Designing a minibinder against a 4'-phosphopantetheinyl transferase superfamily protein

Target, from the Terrabacteria group: MQFSYGPCGKPEIAANSDCKGICFNLSDSQGLALYAVTRGRKIGVDLEQIRAVPNMEEIADRFFSQQESAALQSVAAEEKARAFFNCWTRKEAYIKAMGDGLSFPLDKFSVSLIPGEPAKLLNVEGDRSAPERWYLKELVTAPDCIAAIAVECKGDRALEIINWELVRSFEF

Starting binder, 71 residues: MKLRFYLGDYYLEIEYDEETNELDVYATDPSDADALKESLEEYFIKDDTVDVLRGLSRSQKGDVGIIMVER

The predicted pose of the binder on its target:
């Protein structure tokens, strides 16, 4: 099974299935776009604006693992929206990097979500080594946004992530 | 405007010419650049986000490059 969204679509099967060359992934939210670019590695990025989530618990029950839902319930009320989008973006980044789309069960893997703690892939059912093969990281963007990347680790060394921002002239 | 990435030993450059409104992508293996170029053209040249790409030229080295663009 594969999904292709054409020249403008995402995710792109070619970008994920052909990770021997340049691999990239894109996420955009009104007014902001992120590209994550690497070579020879699967990669995914997700960006969301923090907002009220009226059915947060119902959404978490449907799409998050039990471990994630329990962690979300432990978060203070004023931080639950941030925790929710931590989980959401980290899971989406991982899924986009994997390229499996609808066939990969969202409730069969867990990511960290507590605000202030590092982003991590915690476990994947049927793949005990996945947490050691994947690097997740929270990306610092705009104050009202949450973003994450997921990058395949080809070894045990720490990946060097470089951030590039376009600086408008009036900031000098 | 030029963005240069050294992804390990692999060279990648994104170049935008304000006068021609053309975007080019260069890579150690030229065939690797096509998909990224097409994606960037769809999101940055055809939309108002082109102005955001007009910032500073940079050269950086690492394993992963993150490009953040504002409208």
């Amino acid at each position: 099974m594969q999904f292709s969204y054409g020249p403008c679509g995402k995710p792109e099967i070619a970008a994920n299935s052909d990770c021997k060359g340049i691999c990239f992934n894109l996420s955009d939210s009104q007014g902001l776009a992120l590209y994550a670019v690497t070579r020879g590695r699967k990669i995914g990025v997700d960006l969301e604006q923090i907002r009220a989530v009226p059915n947060m618990e119902e959404i978490a029950d449907r799409f998050f693992s039990q471990q994630e839902s329990a962690a979300l319930q432990s978060v203070a009320a004023e931080e639950k929206a941030r925790a929710f989008f931590n989980c959401w973006t980290r899971k989406e980044a991982y899924i986009k990097a994997m390229g499996d789309g609808l066939s990969f069960p969202l409730d069969k893997f867990s990511v960290s979500l507590i605000p202030g703690e590092p982003a991590k892939l915690l476990n994947v059912e049927g793949d005990r080594s996945a947490p050691e093969r994947w690097y997740l990281k929270e990306l610092v963007t705009a104050p009202d946004c949450i973003a994450a990347i997921a990058v395949e680790c080809k070894g045990d060394r720490a990946l060097e992530i470089i951030n590039w921002e376009l600086v408008r002239s009036f900031e000098f | 405007m030029k963005l240069r990435f050294y992804l390990g030993d692999y060279y990648l450059e994104i170049e935008y010419d304000e006068e021609t409104n053309e975007l080019d992508v260069y890579a150690t293996d030229p065939s690797d650049a096509d998909a990224l170029k097409e994606s960037l053209e769809e999101y940055f040249i055809k939309d108002d986000t082109v102005d955001v790409l007009r910032g500073l030229s940079r050269s950086q080295k690492g394993d992963v490059g993150i490009i953040m663009v504002e409208r």

The site lies along the target's strands, around L32 to T38 and I161 to L166. Binder residues 64 to 69 form a strand that pairs with both stretches through backbone hydrogen bonds, while a binder helix rests against target I22, F24 and Y35. All structures and changes in binding described here are computed, and none has been checked by experiment.

What does L7R do to the starting binder, whose L7 rests against target T38?

Prediction: The binder is less likely to bind, by the model. No reliable pose emerges, so its new contacts are unknown. One possible cause is that a positive charge sits poorly so near target R39.

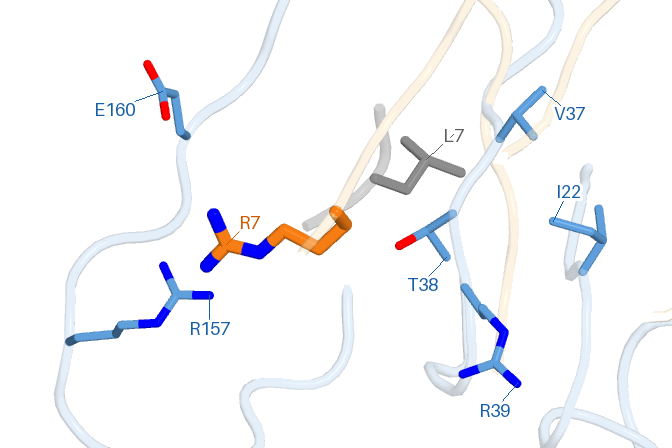
L7R, overlaid on the earlier pose near target T38 and R39, with the old side chain gray, the new one orange and target residues blue. Only one of the repeated predictions is pictured each time, with dashes for its possible hydrogen bonds; the text goes by what most predictions agree on, which may be fewer bonds.

How does G65M/V69I fare? Binder G65 and V69 make backbone hydrogen bonds with target V37 and A33, respectively.

Prediction: The modelled interaction gets stronger, and this becomes the best design so far. Both bonds persist, while M65 now packs against target V37 and I69 against target Y35. Extra nonpolar surface along the paired strand probably helps, though the two contributions cannot be separated.

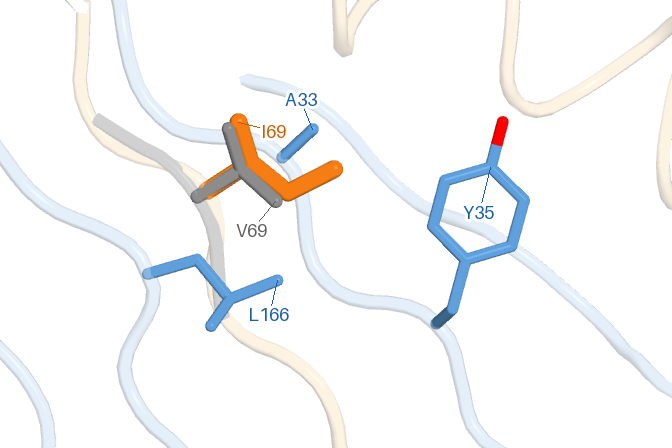
V69I beside target A33, Y35 and L166.

What follows from V52L/M65A? Binder V52 only grazes target V167, R168 and S169, and M65 lies against target V37.

Prediction: The pair is predicted to be damaging and is dropped. L52 gains packing with target V167, R168 and F170, but A65 keeps only its backbone bond. Losing side-chain contact with V37 may outweigh the gain, although either substitution could be responsible.

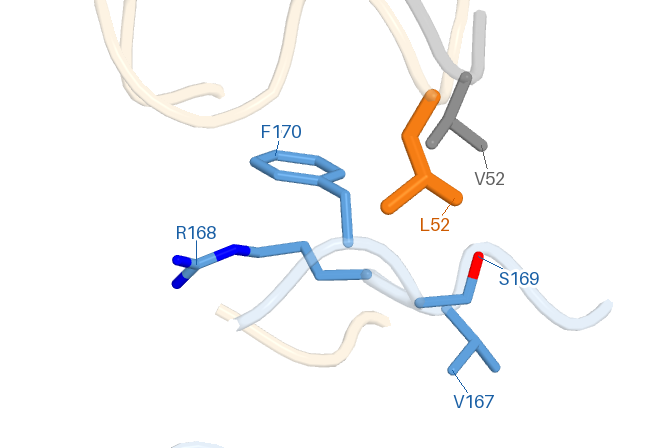
V52L among target V167, R168, S169 and F170.

Does L56E matter, given that binder L56 sits in a loop with no lasting target contact?

Prediction: It is predicted to be advantageous and is carried forward. The backbone of E56 hydrogen-bonds to target W164. Binder M1, I14 and I67 also settle against W164, while binder F5 leaves it and binder L3 leaves target L166. The benefit may come from this repacking more than from the charge.

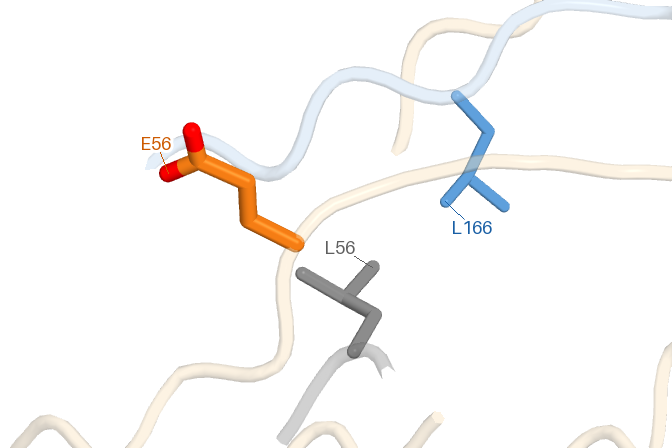
L56E near target L166.

What happens with F5W/L40M/Y43R? Binder F5 touches target I162 and L40 touches target Y35, while Y43 packs against target L26 and D28 and hydrogen-bonds to the latter.

Prediction: Together they are predicted to stabilize the complex, giving a new best design so far. W5 spans target I22, V37, T38 and I162. M40 stays against Y35 and adds a hydrogen bond from its backbone, and R43 forms a salt bridge with D28. Broader nonpolar coverage and paired charges are both plausible reasons, but this trial singles out neither.

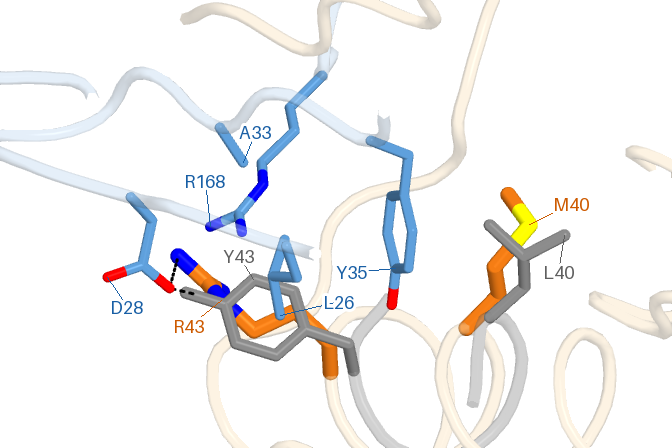
Y43R and L40M with target L26, D28, A33 and Y35.

What is the effect of E70K? Binder E70 touches target L32, lies near the similarly charged target E165, and pairs its backbone with target L166 and R168.

Prediction: The modelled interaction is essentially unchanged, so E70 stays. K70 keeps the backbone bonds and forms a salt bridge with E165, while binder R54 loses its packing with target S169. If the bridge is exposed to water, it may be worth little.

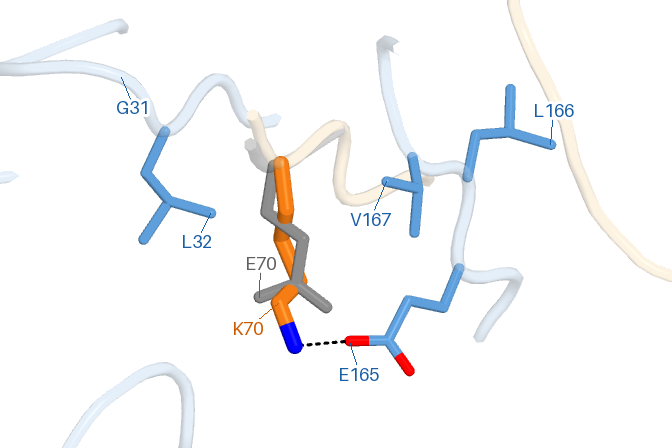
E70K next to target L32, E165 and L166.

How does the binder respond to M68Q? Its M68 packs against target L32, L34, T141 and E165, with backbone bonds to target W164 and L166.

Prediction: The substitution is predicted to be tolerated, without a gain, and is not kept. Q68 retains the backbone bonds and the contacts with L32 and L34. Glutamine is unbranched and close to methionine in size, which may be enough here.

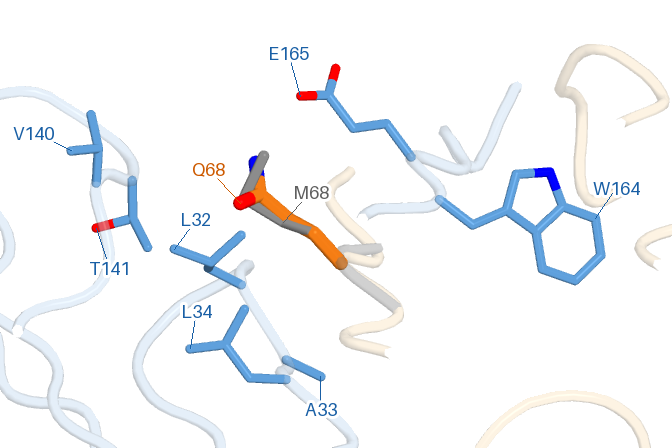
M68Q facing target L32, L34, T141 and E165.

What about V64M/E70K? Binder V64 packs against target I43 and V151 and pairs with the backbone of target E160 and I162, while E70 again lies by target L32 and E165.

Prediction: This is a large predicted loss, and the pair is discarded. M64 trades I43 for target L159 and I161, and K70 again bridges to E165. Elsewhere, binder D32 loses its salt bridge with target R39. Since E70K alone makes little difference, V64M is the likely cause, perhaps because a longer side chain fits poorly where compact valine sits.

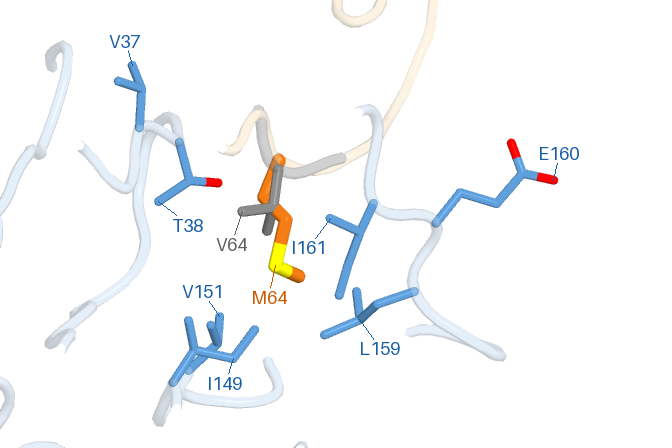
V64M among target I149, V151, L159 and I161.

Where does V52W/L53A lead? Binder V52 shares a backbone bond with target S169, and L53 rests on target R168.

Prediction: The modelled interaction gets much weaker, and neither substitution is kept. W52 lies against target L166 instead, A53 has no stable contact, and binder R54 loses its backbone bond with target V167. This short binder strand seems to come unpaired, whether from added bulk, lost leucine packing or both.

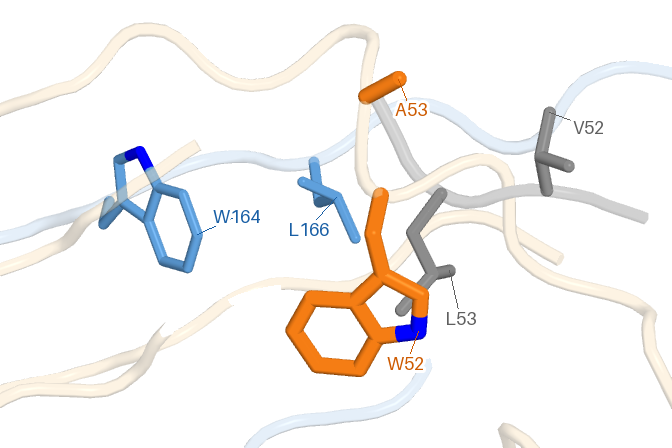
V52W and L53A near target W164 and L166, with the old binder overlaid on the new pose.

What does M40Y change? Binder M40 packs against target Y35 and hydrogen-bonds to it through the backbone.

Prediction: It is predicted to destabilize the complex, so M40 remains. Y40 keeps the bond but not the packing, and binder A35 and L36 lose touch with target F24 and V37, respectively. A rigid ring may keep the helix from seating as it does with leucine or methionine.

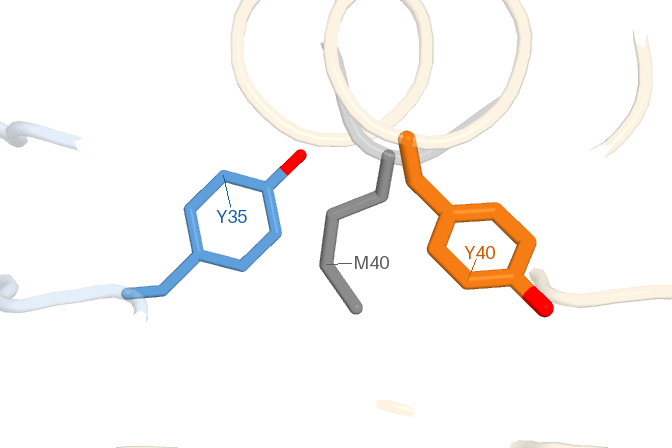
M40Y beside target Y35.

How does D32E/S39K/V64K turn out? Binder D32 touches target G21 and I22 and bridges to target R39. Binder S39 touches target F24 and hydrogen-bonds to target Y35, and V64 lies against target I43 and V151.

Prediction: By the model, this variant is far less likely to bind, and it is set aside. It has no dependable pose to inspect. Placing lysines against nonpolar surfaces could be costly, but no single substitution can be blamed.

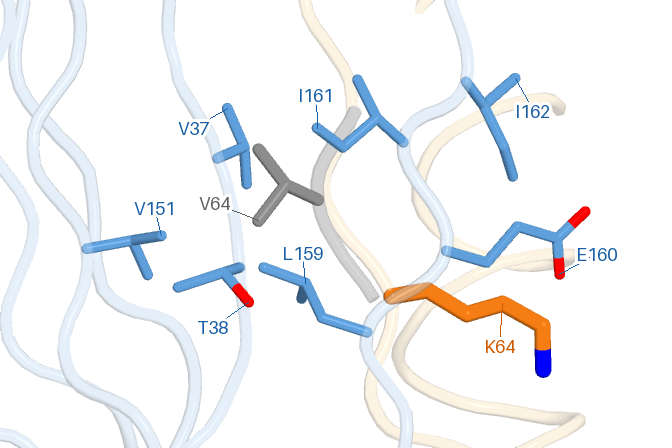
V64K near target V151, L159 and I161.

What comes of L12Q/M68Y/I69T? Binder L12 touches target I22, and M68 covers target L32, L34, T141 and E165. Binder I69 packs against target Y35 and L166.

Prediction: The combination is predicted to be severely damaging and is dropped. The model cannot place the binder with confidence. Making two nonpolar contacts more polar may be the trouble, as may crowding by Y68, but their effects are not separated.

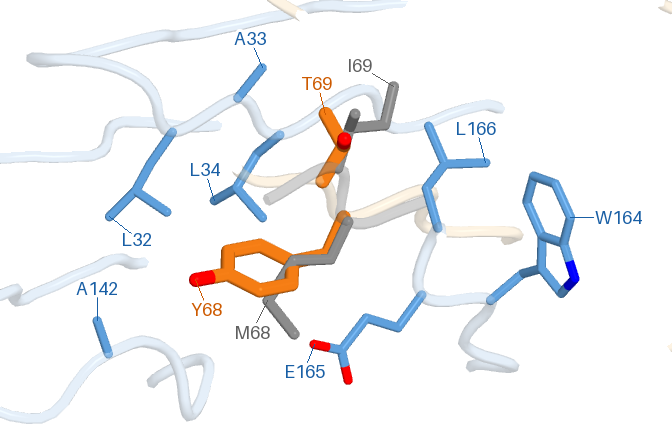
M68Y and I69T with target L32, A33, L34 and L166.

Does E70W make a difference where binder E70 meets target L32 and E165?

Prediction: The variant is about as likely to bind, by the model, and is not adopted. W70 keeps the backbone bonds and packs against target L32, A142 and V167, while binder M68 loses contact with target L32 and T141. With glutamate, lysine and tryptophan faring alike, the backbone probably matters most here.

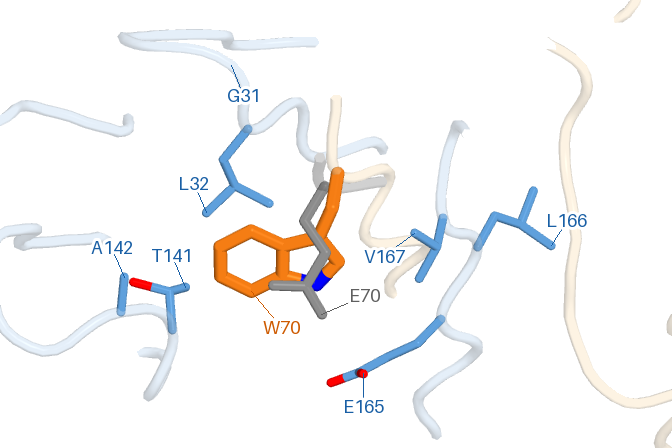
E70W near target L32, A142 and V167.

What is the result of R43H, at the binder residue that forms a salt bridge with target D28?

Prediction: Histidine is predicted to be tolerated, with no real change, and R43 is retained. H43 gives up the bridge and packs against target L26. The bridge therefore appears dispensable, or the packing makes up for it.

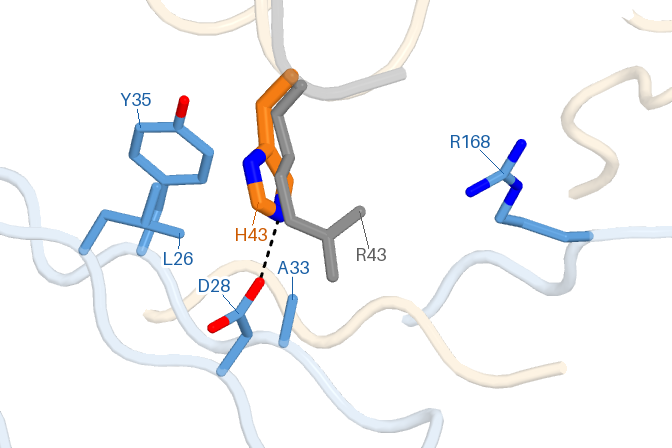
R43H with target L26 and D28.

What does G62Y do in the loop where binder G62 just brushes target E160 and I162?

Prediction: The predicted loss is large, and glycine stays. Y62 packs against both residues, but binder M1 and I14 come away from target W164, and binder W5 from target T38. Glycine may allow a turn that tyrosine strains, disturbing contacts farther away.

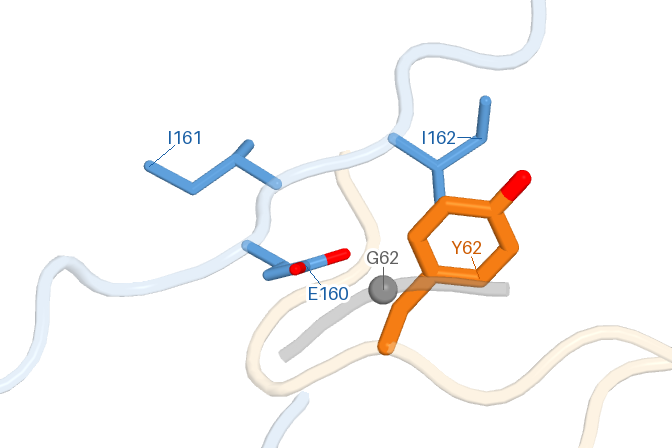
G62Y against target E160, I161 and I162.

The best design overall carries F5W/L40M/Y43R/L56E/G65M/V69I. It has a confidently modelled interface and is predicted to be far more likely to bind than the starting binder.

Final binder: MKLRWYLGDYYLEIEYDEETNELDVYATDPSDADALKESMEERFIKDDTVDVLRGESRSQKGDVMIIMIER

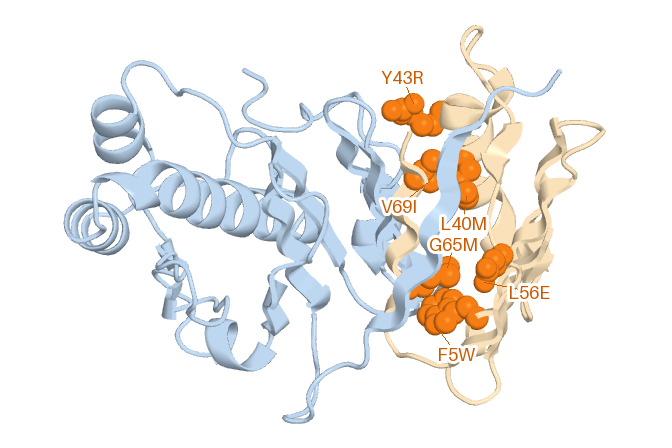
The final complex, with the target pale blue, the binder pale orange and side chains that differ from the start as orange spheres.

What does this target want from a binder?

The predictions favor a strand at binder positions 64 to 70 that pairs with target strands on both sides. It does best with compact valine at 64 and with nonpolar methionine and isoleucine at 65 and 69, facing target V37 and Y35. Methionine or glutamine serves at 68, and 70 accepts varied side chains. Around that strand, the favored design has tryptophan at 5, glutamate at 56, methionine at 40, arginine or histidine at 43, and nonpolar residues against target I22, F24 and W164.

The predictions argue against arginine at binder position 7, tyrosine at 40 or 62, and probably longer side chains at 64. Less certainly, because these changes come in groups, they discourage disturbing the pairing around 52 to 54 or making the nonpolar contacts at 12 and 69 polar. An added salt bridge or a larger side chain does not by itself ensure a predicted gain.